The target was a CHY-type domain-containing protein from Bacillaceae.

Target sequence: MNRQTVRGAIDDETRCGHYHGPTDIIALKCFCCREYFPCHACHEEQTGTPFTPWPKGYEQEKAVLCGSCKQELTISEYQNSGSRCPACGAGFNPGCRLHAHLYFSEA

Starting nanobody, numbered sequentially along the chain: EVQLVESGGGLVQPGRSLTLSCAASGSGFRFYLMGWYRQAPGKQRELVAAIIEGGTEYADSVKGRFTISRDNAKNSIYLQMNSLRPEDTALYYCAREKGQFGEEFYWGQGTQVTVSS

Structure prediction before any mutation:
Amino acid sequence: MNRQTVRGAIDDETRCGHYHGPTDIIALKCFCCREYFPCHACHEEQTGTPFTPWPKGYEQEKAVLCGSCKQELTISEYQNSGSRCPACGAGFNPGCRLHAHLYFSEA
Amino acid sequence: EVQLVESGGGLVQPGRSLTLSCAASGSGFRFYLMGWYRQAPGKQRELVAAIIEGGTEYADSVKGRFTISRDNAKNSIYLQMNSLRPEDTALYYCAREKGQFGEEFYWGQGTQVTVSS
Repeated sequence: MNRQTVRGAIDDETRCGHYHGPTDIIALKCFCCREYFPCHACHEEQTGTPFTPWPKGYEQEKAVLCGSCKQELTISEYQNSGSRCPACGAGFNPGCRLHAHLYFSEA
Repeated sequence: EVQLVESGGGLVQPGRSLTLSCAASGSGFRFYLMGWYRQAPGKQRELVAAIIEGGTEYADSVKGRFTISRDNAKNSIYLQMNSLRPEDTALYYCAREKGQFGEEFYWGQGTQVTVSS
């Protein structure tokens, strides 16, 4: 199992200084830099640039990391997960559509 | 913790305008989802408008009349309310997300908006 580096994480389950509740345990891959960050704020603080959302049509790409079990999920797997990791069952924070557009483009 | 202070409420006639302001404490202000919610007597609190970096959302009942904006230098959000109707009468709350995907919020104390003749 390859260990993914998550830039800006403060614990092993990929929480960060911005969001560190019990279900803030996912990391997201930036489309442009192809690295994982706990949130869009971590990306901007670490790189100096805004997070680049994935364009429509990339739903089969691995772009979400479960901080509990370290399984990478495709965008489709995450969006269809019902706010739980499909590999280990850990609870994720439920998404909202405003945050989703920061990470995944709808157009 | 996070403190949110609303201002700008008042009594206005239908068709007039008001601007609500909310000042937030804390660092990292520009990254967080912020919003305005309202609660009329006997009703549930409802979303009015939300803003996050790169995006806004509005309740259908206020689209085209209300505008949310943010001033990162002042750690503040605003709600410009035009063409006010009696149905807009409510206690208006400023909110900031607590978790990344908006499940929990920090809340202000609220500012009253009353629209009547």

All structures and effects described here were predicted by computation, and none was measured.

The F31M+E97T variant was predicted to lose much of the starting design's affinity. Binder Phe31 had rested against target His40, Ala41, Glu44 and Glu45, while binder Glu97 had hydrogen-bonded to target Tyr19 and His99. The variant could not be placed reliably, and neither mutation could be singled out. The starting design remained the current lead.

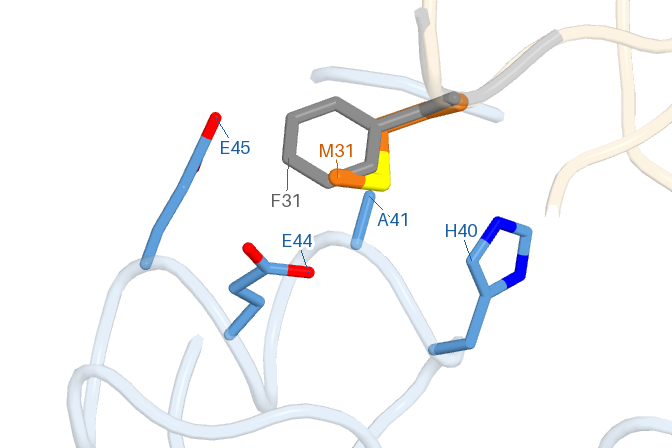
F31M is overlaid on the earlier pose near target His40, Ala41, Glu44 and Glu45, with the old side chain gray, the new one orange and target residues blue. Throughout, dashed lines are the polar contacts of just the one model drawn; the text goes by what most predictions agree on, which may be fewer bonds.

For G54Y+E103A, the prediction was a large gain in affinity. In CDR3, Ala103 lay against target Asn93, whereas glutamate had touched target Pro94. Binder position 54 made no lasting contact before or after, but its neighbor Glu53 gained a hydrogen bond to target His40. Either mutation could have been responsible, and both were carried forward in the current lead.

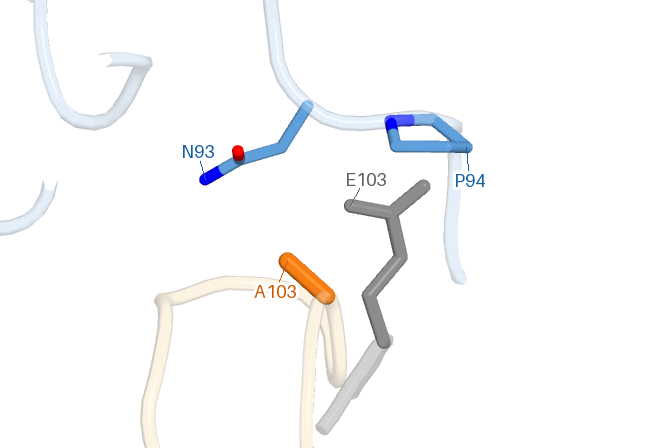
E103A is shown beside target Asn93 and Pro94.

Relative to the current lead, R30N+Y32H greatly weakened the modelled association. In CDR1, Asn30 lost the salt bridge that arginine had made with target Glu44. Binder His32 kept the hydrogen bond to the backbone of target His18 and the packing against target Tyr19, but no longer packed against His18. The missing charge pair was a plausible cause, although it was not tested alone.

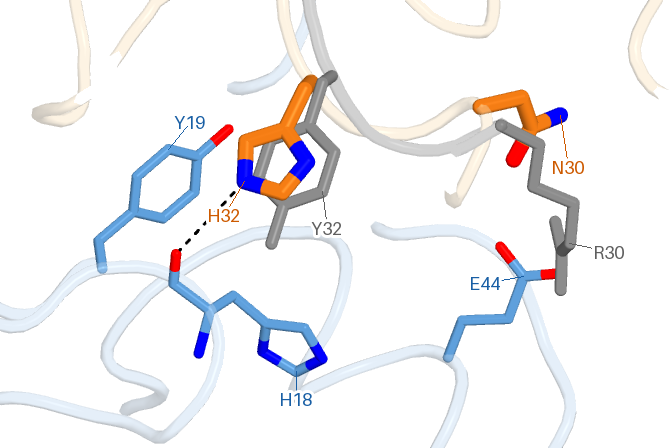
R30N+Y32H is shown with target His18, Tyr19 and Glu44.

The computed effect of A103S was roughly neutral. Binder Ser103 kept alanine's contact with target Asn93 and added a hydrogen bond to it. That bond may only have replaced bonds to water, and Ala103 was retained.

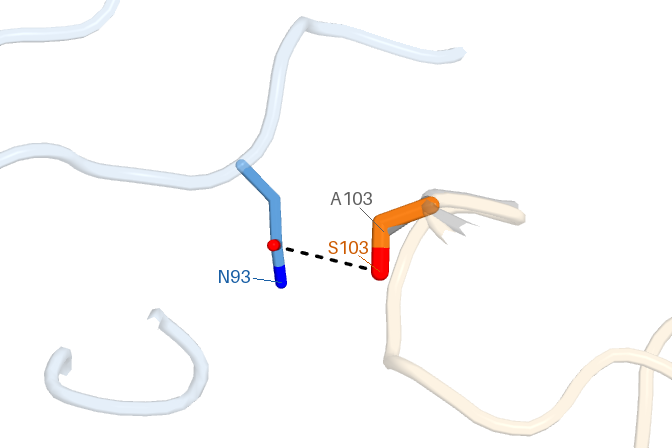
A103S is shown next to target Asn93.

Incorporating F31P was predicted to reduce affinity. Binder Pro31 preserved the backbone hydrogen bond to target His40 and still touched target Ala41, but lost the packing against target His40 and Glu44. Its small ring probably covered too little of this helix.

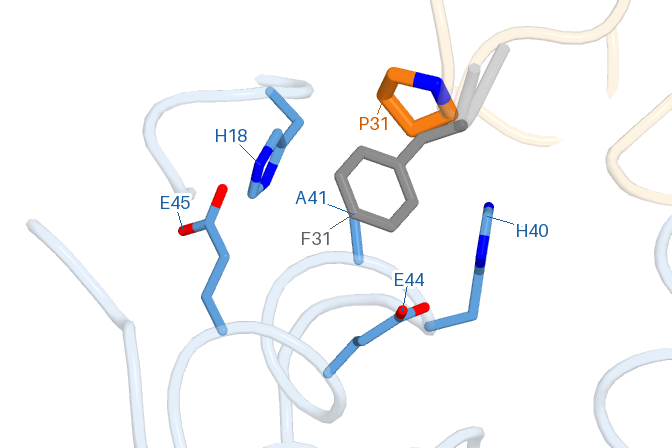
F31P is shown with target His40, Ala41, Glu44 and Glu45.

Introduced into the current lead, L33F+K98V produced a large loss in predicted binding. Binder Leu33 had sat against target His99, while binder Lys98 had only grazed target His18 and Tyr19. Crowding by the larger ring or a change in CDR3 shape was possible, but no dependable model emerged to distinguish them.

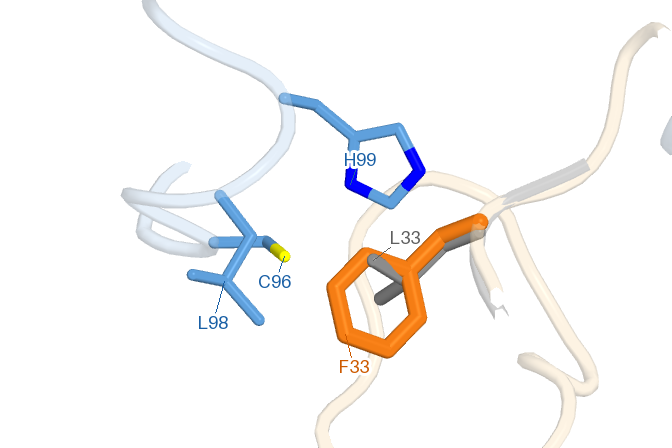
L33F is shown near target Cys96, Leu98 and His99.

The Q100R variant lost much of its predicted affinity. In CDR3, Gln100 had packed against target Tyr19 and Tyr103 and hydrogen-bonded to Tyr103 and the backbone of target Pro38. Its own backbone had bonded to target Asp24 and Asn93. The variant's position was uncertain, but a longer, charged side chain probably fitted this network poorly.

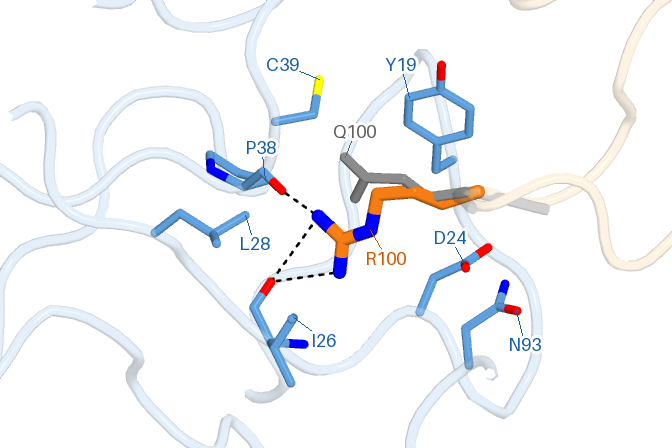
Q100R is shown among target Tyr19, Asp24, Pro38 and Asn93.

For F101S, the calculations pointed to a large drop in affinity. Binder Phe101 had nestled among target Ile26, Asn93, Cys96, His99 and Tyr103, whereas serine made only a backbone hydrogen bond to Asn93. Neighboring binder Gln100 also lost its bond to target Pro38, suggesting that the ring both filled a pocket and helped position the loop.

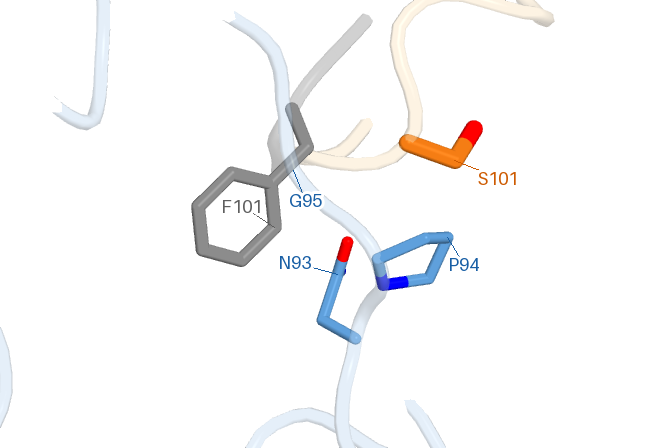
F101S is shown near target Asn93, Pro94 and Gly95, with the old binder overlaid on the new pose.

Compared with the current lead, F101L weakened the predicted association, though less severely than serine had. Leucine still reached target His99 and Tyr103 and picked up Gly95, but gave up target Ile26, Asn93 and Cys96. A smaller hydrophobic side chain apparently replaced the ring only in part.

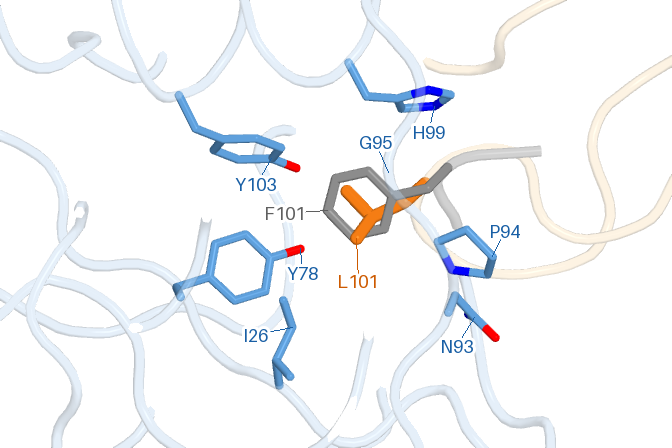
F101L is shown among target Ile26, Asn93, Gly95, His99 and Tyr103.

F101Q was strongly unfavorable for computed binding. No trustworthy arrangement of the complex was obtained, so glutamine's contacts were unknown. Its polar amide was presumably a poor substitute for the ring beside target Ile26 and Tyr103.

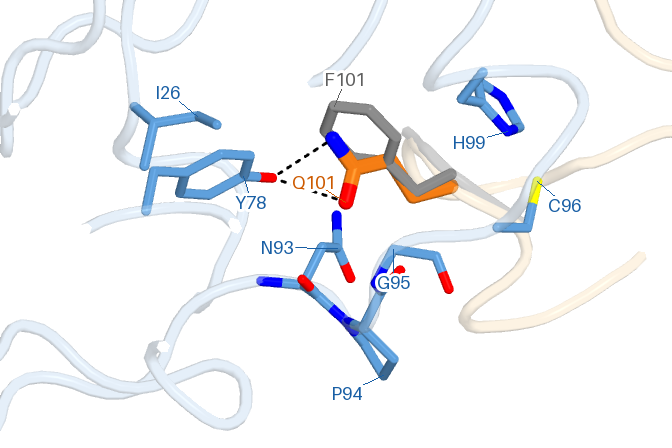
F101Q is shown with target Ile26, Asn93, Cys96 and His99.

Incorporating Y32F left the expected affinity about the same. Binder Phe32 lost the hydrogen bond to the backbone of target His18 but still lay against target His18 and Tyr19. The hydroxyl therefore seemed dispensable, although the current lead kept Tyr32.

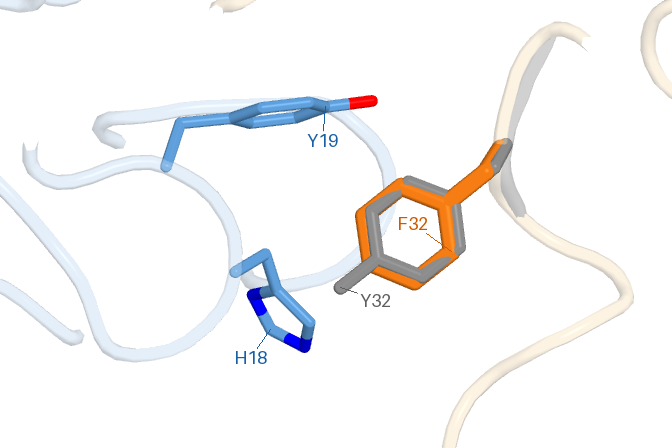
Y32F is shown beside target His18 and Tyr19.

Placed in the current lead, F101N caused a large loss in modelled binding. Asparagine touched only target Pro94, and binder Gln100 lost its backbone hydrogen bonds to target Asp24 and Asn93 and its bond to target Pro38, while gaining other contacts. As with serine and glutamine, a polar side chain appeared unable to stand in for hydrophobic bulk.

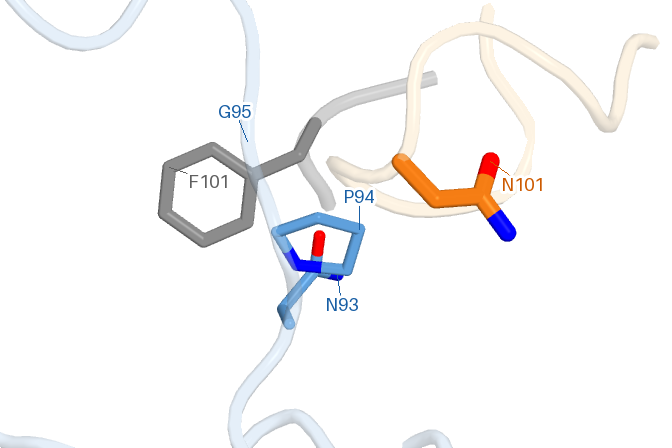
F101N is shown near target Asn93, Pro94 and Gly95, with the old binder overlaid on the new pose.

The G55L variant gained predicted affinity. In CDR2, Gly55 had scarcely reached target Leu98, whereas leucine packed against target Leu98, His101 and Leu102. Covering this largely nonpolar helical surface probably explained the gain, which came even though binder Leu33 lost contact with target His99. G55L joined G54Y+E103A in the current lead.

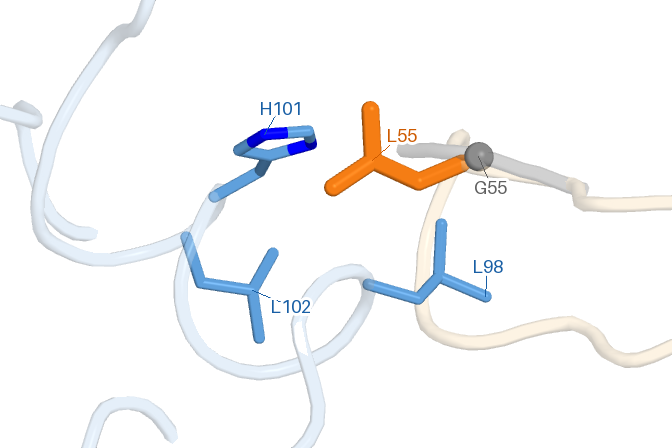
G55L is shown with target Leu98, His101 and Leu102.

Relative to this lead, E57F+Q100Y greatly weakened the computed association. Binder Glu57 had leaned on target Leu98, and binder Gln100 had hydrogen-bonded to target Asp24, Pro38, Asn93 and Tyr103. The variant had no well-defined binding mode. Disruption at position 100 would agree with Q100R, but a contribution from E57F could not be excluded.

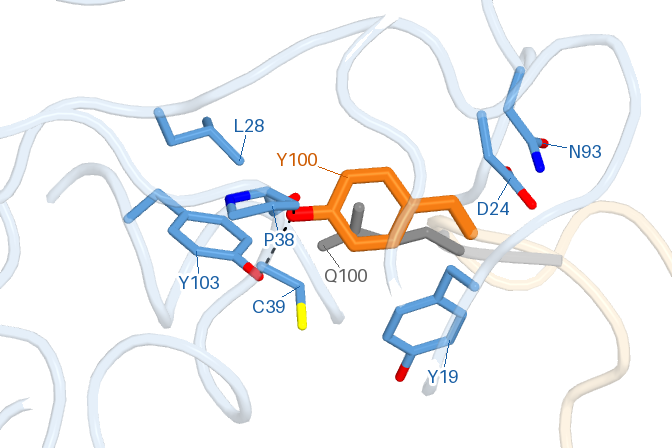
Q100Y is shown among target Tyr19, Asp24, Pro38, Asn93 and Tyr103.

The predicted effect of G99L was strongly unfavorable. Binder Gly99 had lightly brushed target Tyr19, Asp24 and Asn93, and the leucine variant could not be positioned with confidence. There may have been no room for the side chain, or CDR3 may have needed glycine's backbone flexibility.

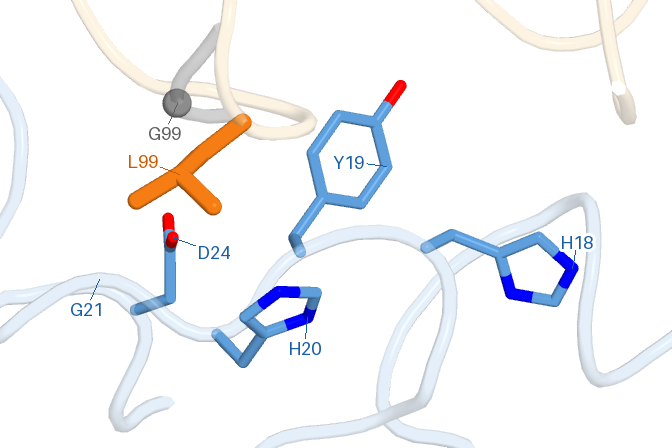
G99L is overlaid on the earlier pose near target His18, Tyr19 and Asp24.

Incorporating A103R sharply reduced the predicted affinity. Arginine lost alanine's contact with target Asn93 and found no stable partner, while binder Phe101 lost contact with target Ala100. Together with the tolerance for serine, this suggested that a small residue suited binder position 103.

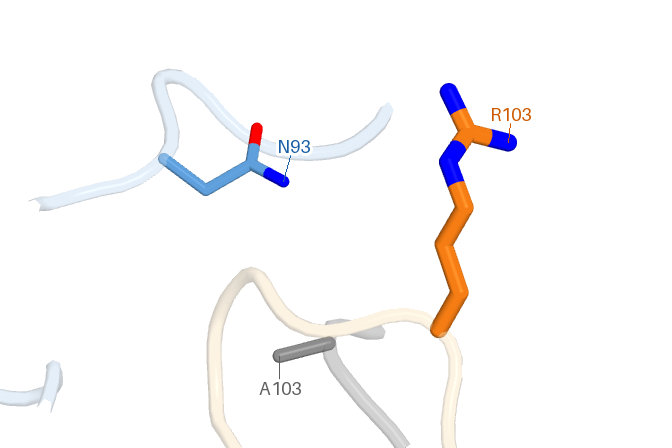
A103R is shown beside target Asn93.

Introduced into the current lead, L55Y+E97R produced a large loss in expected binding. The mutations replaced the leucine that covered target Leu98, His101 and Leu102 and the glutamate that hydrogen-bonded to target Tyr19 and His99. Arginine could not accept hydrogen bonds as glutamate did, but the model was too uncertain to show new contacts, and neither mutation was tested separately.

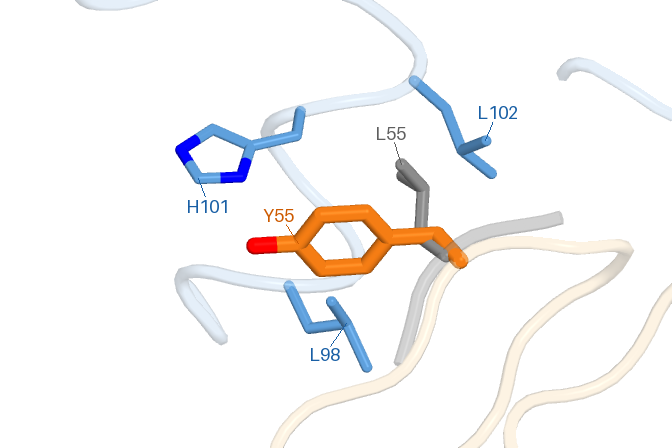
L55Y is overlaid on the earlier pose near target Leu98, His101 and Leu102.

The best design of the series was G54Y+G55L+E103A. Its interface was modelled with confidence, and it was predicted to bind far better than the starting nanobody.

Final sequence: EVQLVESGGGLVQPGRSLTLSCAASGSGFRFYLMGWYRQAPGKQRELVAAIIEYLTEYADSVKGRFTISRDNAKNSIYLQMNSLRPEDTALYYCAREKGQFGAEFYWGQGTQVTVSS

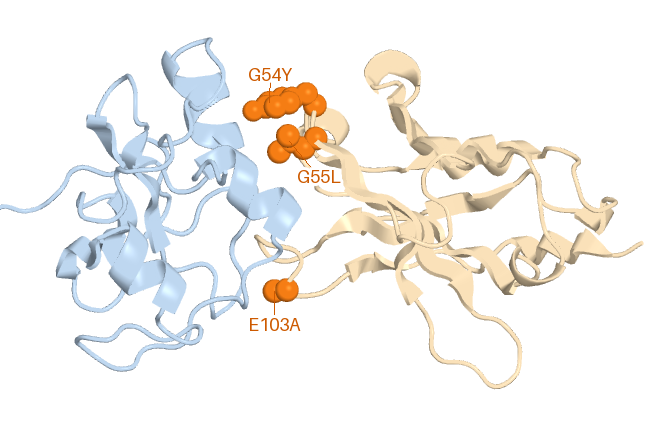
The final complex is shown with the target pale blue, the binder pale orange and the side chains of G54Y+G55L+E103A as orange spheres.

Overall, the predictions favored a binder anchored by CDR3, with glycine at position 99, a hydrogen-bonding glutamine at 100 and a large hydrophobic ring at 101, set against target Ile26, His99 and Tyr103. They also favored alanine or serine at binder position 103 beside target Asn93, leucine at binder position 55 against target Leu98 and Leu102, and phenylalanine over proline at binder position 31 against the target helix bearing His40. Tyrosine and phenylalanine served about equally at binder position 32.

The salt bridge from binder Arg30 and the hydrogen bonds from binder Glu97 appeared worth keeping, although that evidence came only from paired mutations. In the binder, the predictions argued against smaller or polar residues at 101, arginine at 100 or 103, and a bulky side chain such as leucine at 99.